# Tuning an antibody Fv against a GIY-YIG nuclease family protein

The target was a GIY-YIG nuclease family protein from Bacteroidota, possibly a single domain of a longer chain. The site combined exposed loops with neighbouring strands and helices, and presented both charged and hydrophobic side chains.

Target sequence: MSYYVYILYSEVQDKYYIGSTQDVTERLDRHNSGKEKYISKYIPWNLVLSLEKETRSEAYQLEIKIKNLKREKLLKFIEKYK

Starting Fv: VH: QVQLQQSGAELVRPGASVTLSCKASGYGFPFNSVHWVKQTPVHGLEWIGTIYPNNGYIAYNQKFKGKAILTAGKSSSTAYMELRSLTSEDSAVYYCTGKYIHDEYWGQGTLVTVSA VL: DVVMTQTPLSLPVSLGDQASISCRSSQSLLENYEVTLLHWYLQKPGQSPNLLIYKVSNRASGVPDRFSGSGSGTDFTLKISRVEAEDLGVYFCSQKQGNTTTFGGGTKLEIK

Residues are numbered sequentially along each chain, not by an antibody scheme, and binder residues are marked VH or VL. All structures and binding effects here were model predictions, so experiments might show something different.

## The Glu11 loop and its surroundings

According to the structural model, the first variant, VH S33K, sharply decreased binding. VH Ser33 in CDR-H1 had hydrogen-bonded to target Glu11, and with lysine there the Fv could not be placed reliably. Lysine can pair with glutamate, but a long side chain probably did not fit where a serine already reached its partner. The starting design remained the parent sequence, meaning the best so far and the basis for the next variant.

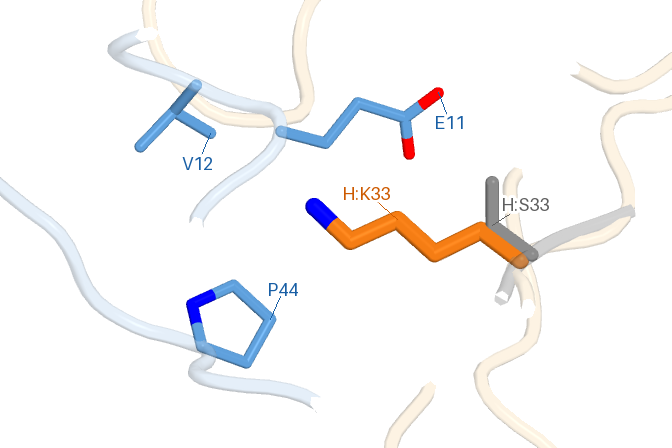
VH S33K laid onto the parent's pose near target Glu11, Val12 and Pro44, with the old side chain gray, the new one orange and target residues blue. These views use one predicted model apiece and draw its polar contacts as dashes; the text goes by what most predictions agree on, which may be fewer bonds.

Relative to the parent sequence, VH N55S, VH Y100H and VL E34V together made a far poorer predicted binder. VH Asn55 had hydrogen-bonded to the backbone of target Trp45, and VH Tyr100 had rested against target Lys82. VL Glu34 had formed salt bridges with target Lys15 and Lys41 and hydrogen bonds with Gln13 and Tyr42. No convincing complex emerged, so the blame could not be divided.

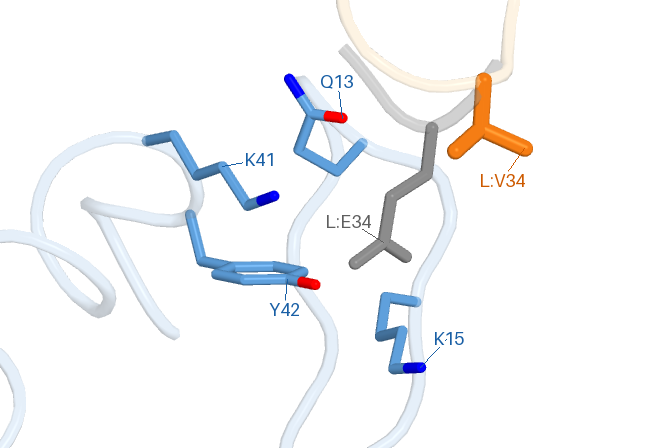
VL E34V with target Gln13, Lys15, Tyr42 and Lys41.

The predicted effect of VL N99F on affinity was detrimental. VL Asn99 in CDR-L3 had only grazed target Val12, Ile43 and Pro44, whereas phenylalanine packed against them. VH Phe31 and VH Ile101 also picked up target Leu47 and Val48, respectively. These added contacts did not explain the loss, though a rigid ring may have been awkward between the loops.

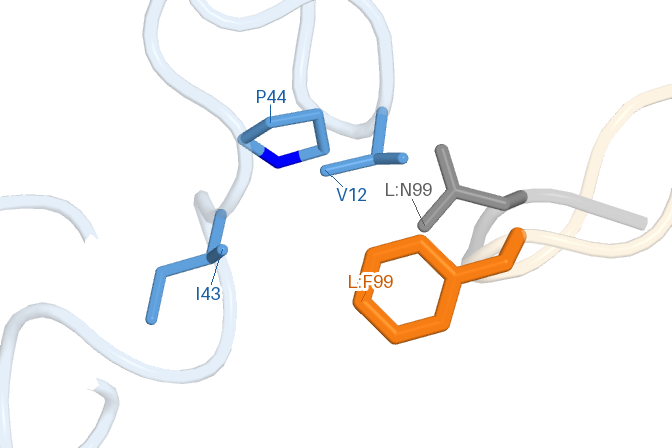
VL N99F beside target Val12, Ile43 and Pro44.

With VL N99T, modelled affinity was neither gained nor lost. Threonine brushed target Val12 and Pro44, while VH Lys99 stopped packing against target Tyr9. One small polar residue apparently served about as well as another, and the swap was not kept.

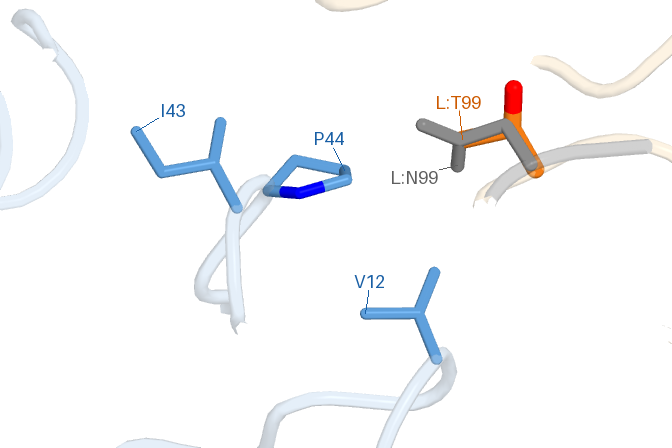
VL N99T beside target Val12, Ile43 and Pro44.

## From the Lys82 edge to the Pro44 loop

The computed binding call for VH Y100F was a gain, and this variant became the parent sequence. The CDR-H3 tyrosine had leaned on target Lys82, while phenylalanine lightly touched target Leu47. VH Phe31 now packed against that leucine and VH Asn32 hydrogen-bonded to its backbone, although VL Lys96 lost its salt bridge to target Glu11. Removing the hydroxyl may have helped the VH loops settle against a hydrophobic strand.

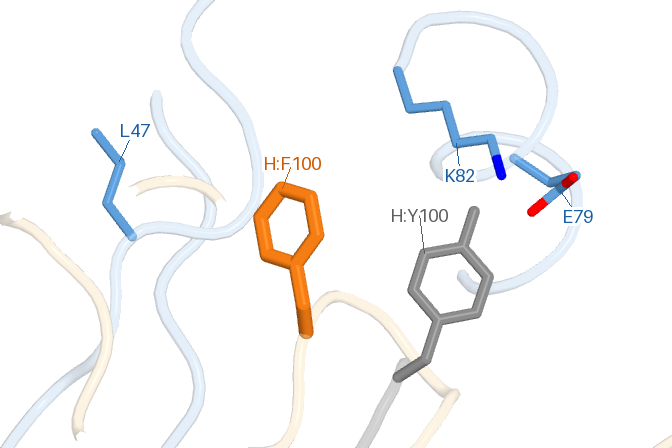
VH Y100F with target Leu47, Glu79 and Lys82.

In the structural model, VH Y52E greatly decreased binding. In the parent sequence, VH Tyr52 in CDR-H2 had lain against target Asn32 and Pro44 and hydrogen-bonded to the Trp45 backbone. The glutamate variant had no dependable binding mode. Likely causes were the loss of the ring and a new negative charge near target Glu11.

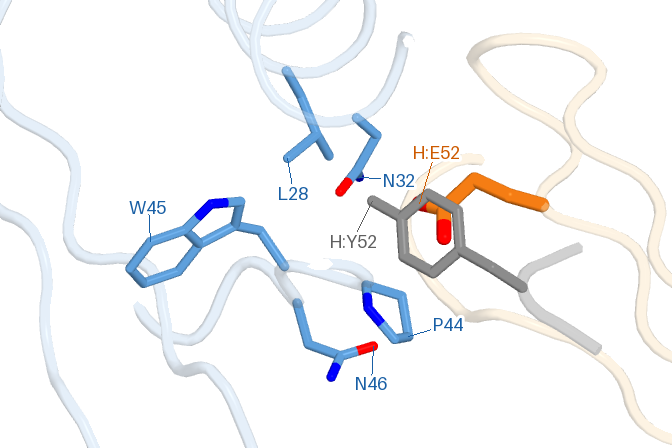
VH Y52E among target Leu28, Asn32, Pro44, Trp45 and Asn46.

Compared with the parent sequence, VL N99Y was predicted to make a much poorer binder. Where asparagine had made only glancing contact, tyrosine packed against target Ile43 and Pro44 and hydrogen-bonded to the Ile43 backbone. CDR-L1 gained contacts too, but VH Tyr57 came off target Pro44 and VL Lys96 off target Glu11. As with phenylalanine, accommodating a ring here seemed to cost more than its contacts returned.

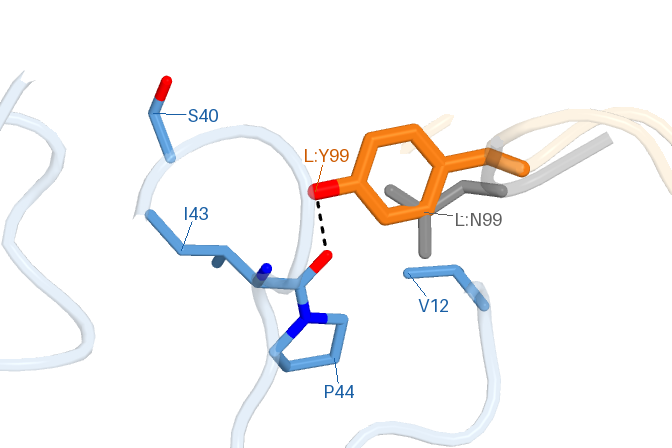
VL N99Y with target Val12, Ser40, Ile43 and Pro44.

## The VL side, around Asp14 and Val12

The expected effect of VL K55G on affinity was beneficial, and the swap was carried forward. VL Lys55 in CDR-L2 had formed a salt bridge with target Asp14, but it also sat close to the positive charge of target Arg71. Glycine made no lasting contact. Elsewhere, VH Asn32, Lys99 and Phe100 gained packing against target Asn46, Glu11 and Val48, respectively, while VH Ile101 left target Lys82. Relief of repulsion or crowding plausibly outweighed the lost salt bridge.

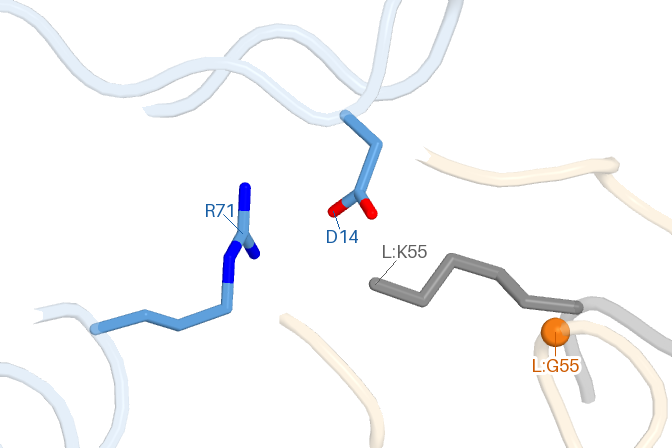
VL K55G with target Asp14 and Arg71.

As a result of VL N99L, predicted affinity neither rose nor fell appreciably. Leucine turned the asparagine's faint contact into packing against target Val12 and Pro44, but VH Tyr57 lost its hold on that proline. The changes may have cancelled out, and the parent sequence stayed as it was.

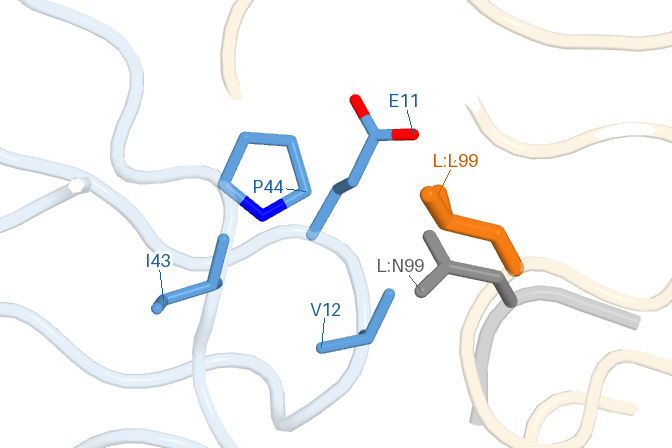
VL N99L near target Glu11, Val12, Ile43 and Pro44.

## CDR-H1 and CDR-H2, from Glu11 to Val48

For VH F31Y, VH N32L and VL L37F together, the modelled binding call was a gain, and all three entered the parent sequence. VH Phe31 had packed against target Leu28 and Leu47, with a backbone hydrogen bond to Leu47. The tyrosine covered target Leu47 and Val48, and its backbone bonded to Asn46. VH Leu32 gave up the asparagine's bond to the target Leu47 backbone and only skimmed Asn46. VL Phe37 extended the leucine's contact with target Val12 to Gln13 and Asp14.

Around them, VH Ser33 and VH Tyr52 moved their hydrogen bonds from target Asn46 and Asn32 to Glu11, and VH Tyr27 reached target Lys82. Better engagement of the Glu11 loop was a reasonable explanation, but no swap was tested alone.

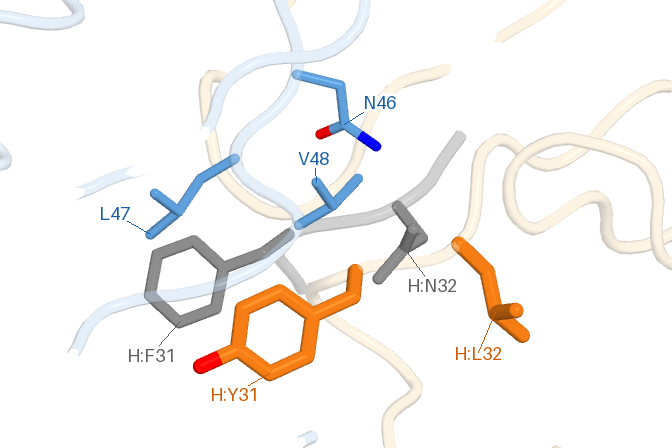
VH F31Y and VH N32L by target Asn46, Leu47 and Val48, with the old binder laid onto the new pose.

According to the model, combining VH H35T, VH Y52E and VH Y57I severely decreased binding. VH His35 and VH Tyr52 had hydrogen-bonded to target Glu11, and both tyrosines had packed against target Pro44. The variant found no trustworthy placement. VH Y52E had already been very damaging alone, so this said little about its companions.

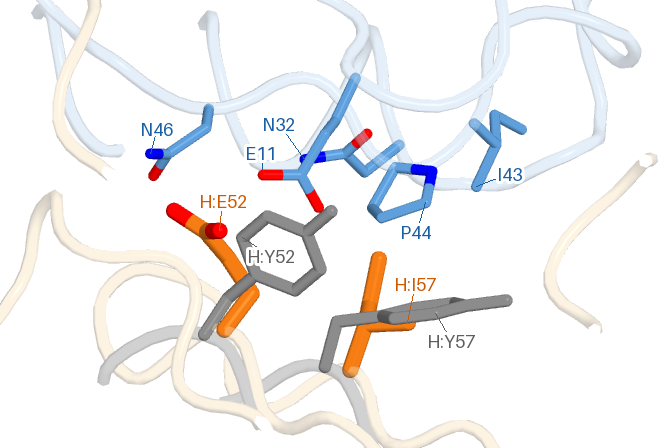
VH Y52E and VH Y57I laid onto the parent's pose, near target Glu11, Pro44 and Asn46.

Against the parent sequence, VH S33H made a far weaker binder in the prediction. The serine had hydrogen-bonded to target Glu11, and histidine left the complex poorly defined. Both lysine and histidine can donate hydrogen bonds, so their shared failure pointed to a size limit.

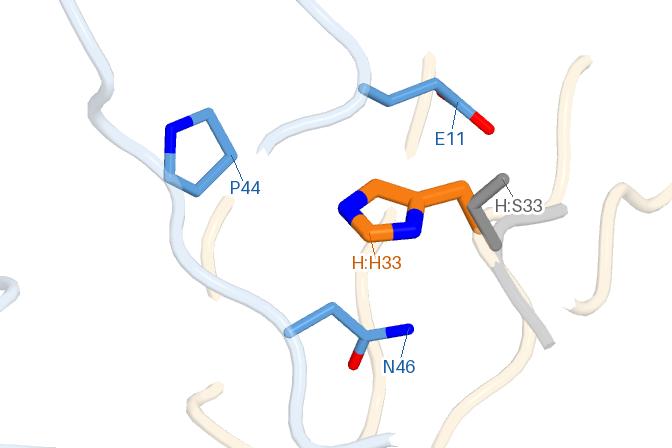
VH S33H laid onto the parent's pose, with target Glu11, Pro44 and Asn46.

Essentially no effect on affinity was expected from VH Y57F. Phenylalanine sat against target Pro44 as tyrosine had, suggesting that the hydroxyl contributed little. Aromatic faces generally pack well against proline rings. The parent sequence kept its tyrosine.

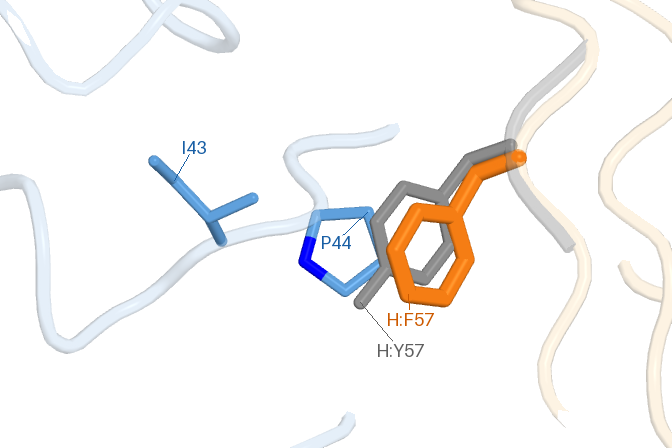
VH Y57F beside target Ile43 and Pro44.

## The hydrophobic patch around Leu47, Val48 and Ile78

As a result of VH Y57R, VH F100H and VL G98A, much of the predicted affinity was lost. VH Tyr57 had covered target Pro44, VH Phe100 had by now nestled against target Val48, Ile78 and Lys82, and VL Gly98 had just reached target Val12. The model could not settle on a bound arrangement. Putting more polar side chains on largely nonpolar surfaces was a plausible cause, although crowding by the alanine could not be excluded.

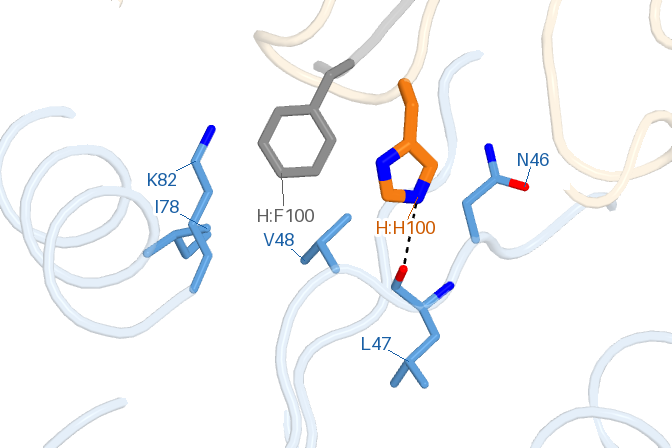
VH F100H with target Leu47, Val48, Ile78 and Lys82.

The computed call for VH I101F was a large loss of binding. This CDR-H3 isoleucine had fitted among target Tyr9, Tyr16, Val48, Leu75 and Ile78, and phenylalanine kept all of those but Leu75. That difference hardly accounted for so large a drop. The patch may have needed the compact, branched shape of isoleucine as well as its hydrophobicity.

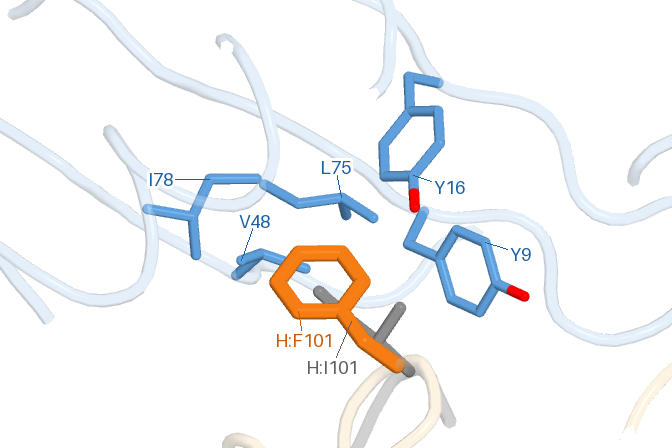
VH I101F among target Tyr9, Tyr16, Val48, Leu75 and Ile78.

By the structural model, VH P30Y left binding about unaffected. VH Pro30 had been in marginal contact with target Asn46, and tyrosine was similarly tentative with target Thr25 and Leu47. VH Asn54 gained hydrogen bonds to target Asn46 and the Leu47 backbone, without evident net benefit. The position seemed peripheral, and the swap was left out.

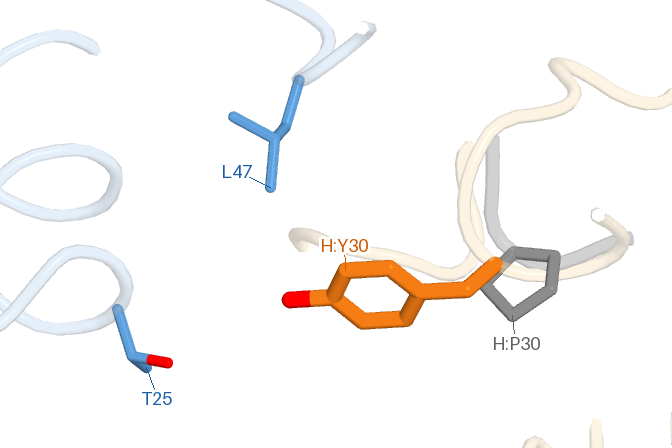
VH P30Y near target Thr25 and Leu47.

## Both chains around Glu11 and Pro44

Relative to the parent sequence, VL Y33Q, VL K96M and VL N99L made a better predicted binder, and the set was kept. VL Gln33 grazed target Val12 and Gln13 just as the tyrosine had. VL Met96 packed against target Glu11, replacing the lysine's hydrogen bond to its backbone, and VL Leu99 firmed up contact with target Val12 and Pro44. Meanwhile, VH Lys99 gained a salt bridge to target Glu11.

Removing one lysine may have freed the glutamate to pair with the other. VL N99L had been neutral in an earlier background, which hinted that the other swaps or the combination mattered, but none was isolated here.

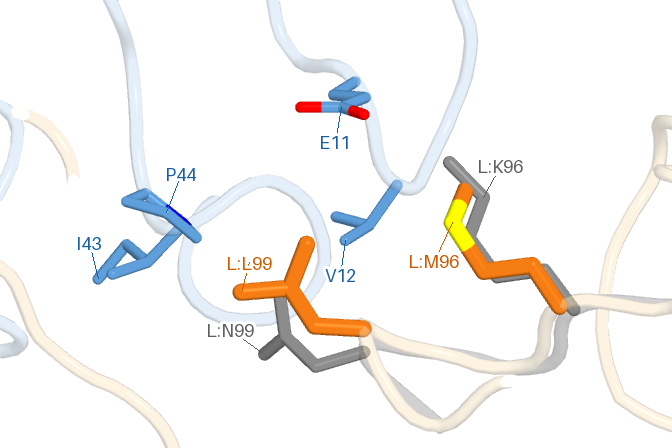
VL N99L and VL K96M with target Glu11, Val12, Ile43 and Pro44.

The modelled effect of VH Y31I, VH Y52A and VH F100D on affinity was strongly detrimental. VH Ile31 no longer held target Asn46, Leu47 or Val48, and VH Asp100 lost the ring's packing against target Val48, Ile78 and Lys82. VH Ala52 gave up target Glu11 and Pro44 and scarcely reached Asn46. The VH Lys99 salt bridge also went, while VH Leu32 replaced VH Ile101 on target Tyr9 and VH Phe29 replaced VH Tyr27 on target Lys82. Stripping out the rings together appeared to shift the whole VH footprint.

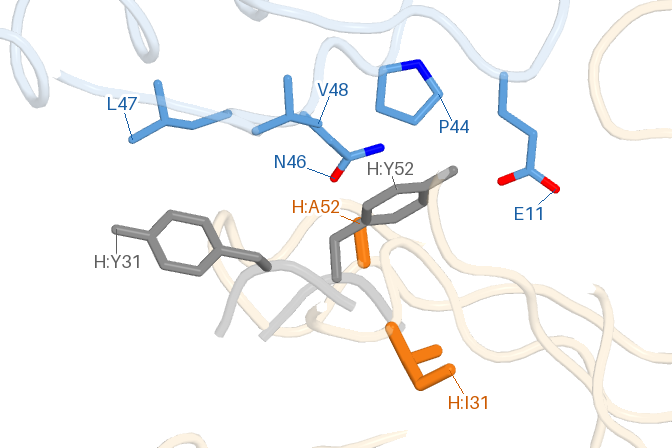
VH Y52A and VH Y31I with target Glu11, Pro44, Asn46, Leu47 and Val48.

## The interface as a whole

The best design carried VH F31Y, N32L and Y100F, together with VL Y33Q, L37F, K55G, K96M and N99L. It was predicted to bind far better than the starting Fv, and its interface was modelled with confidence.

Final Fv: VH: QVQLQQSGAELVRPGASVTLSCKASGYGFPYLSVHWVKQTPVHGLEWIGTIYPNNGYIAYNQKFKGKAILTAGKSSSTAYMELRSLTSEDSAVYYCTGKFIHDEYWGQGTLVTVSA VL: DVVMTQTPLSLPVSLGDQASISCRSSQSLLENQEVTFLHWYLQKPGQSPNLLIYGVSNRASGVPDRFSGSGSGTDFTLKISRVEAEDLGVYFCSQMQGLTTTFGGGTKLEIK

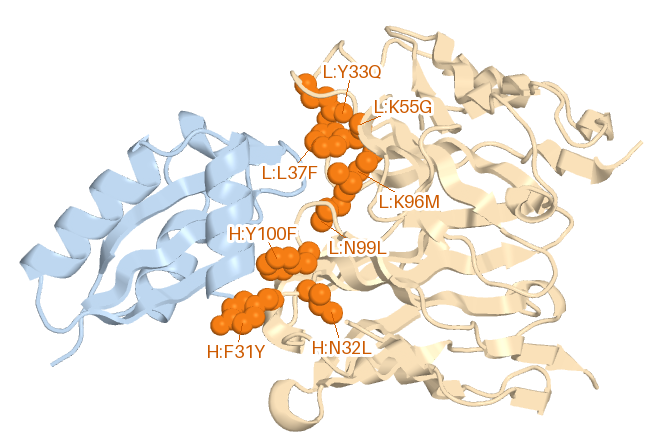
The whole final complex, with the target pale blue, the binder pale orange and side chains that differ from the start as orange spheres.

The predictions favored a binder that surrounded target Glu11 with polar partners: a small serine at VH 33, hydrogen bonds from VH His35 and VH Tyr52, and a salt bridge from VH Lys99. Around that centre they favored aromatic packing, with VH Tyr52 and either tyrosine or phenylalanine at VH 57 on target Pro44, VH Tyr31 on target Leu47 and Val48, and VH Phe100 on target Val48 and Ile78. The neighbouring hydrophobic patch preferred isoleucine to phenylalanine at VH 101.

On the VL side, the predictions favored glycine over lysine at VL 55, near target Arg71. Nonpolar VL Phe37, Met96 and Leu99 suited the Glu11 loop, though they were part of gains only in combinations. The things to avoid were bulk at VH 33, a negative charge at VH 52 and aromatic rings at VL 99, even when those rings added contacts. Histidine or aspartate at VH 100 also looked unfavorable, with the caveat that each was tried only alongside other swaps.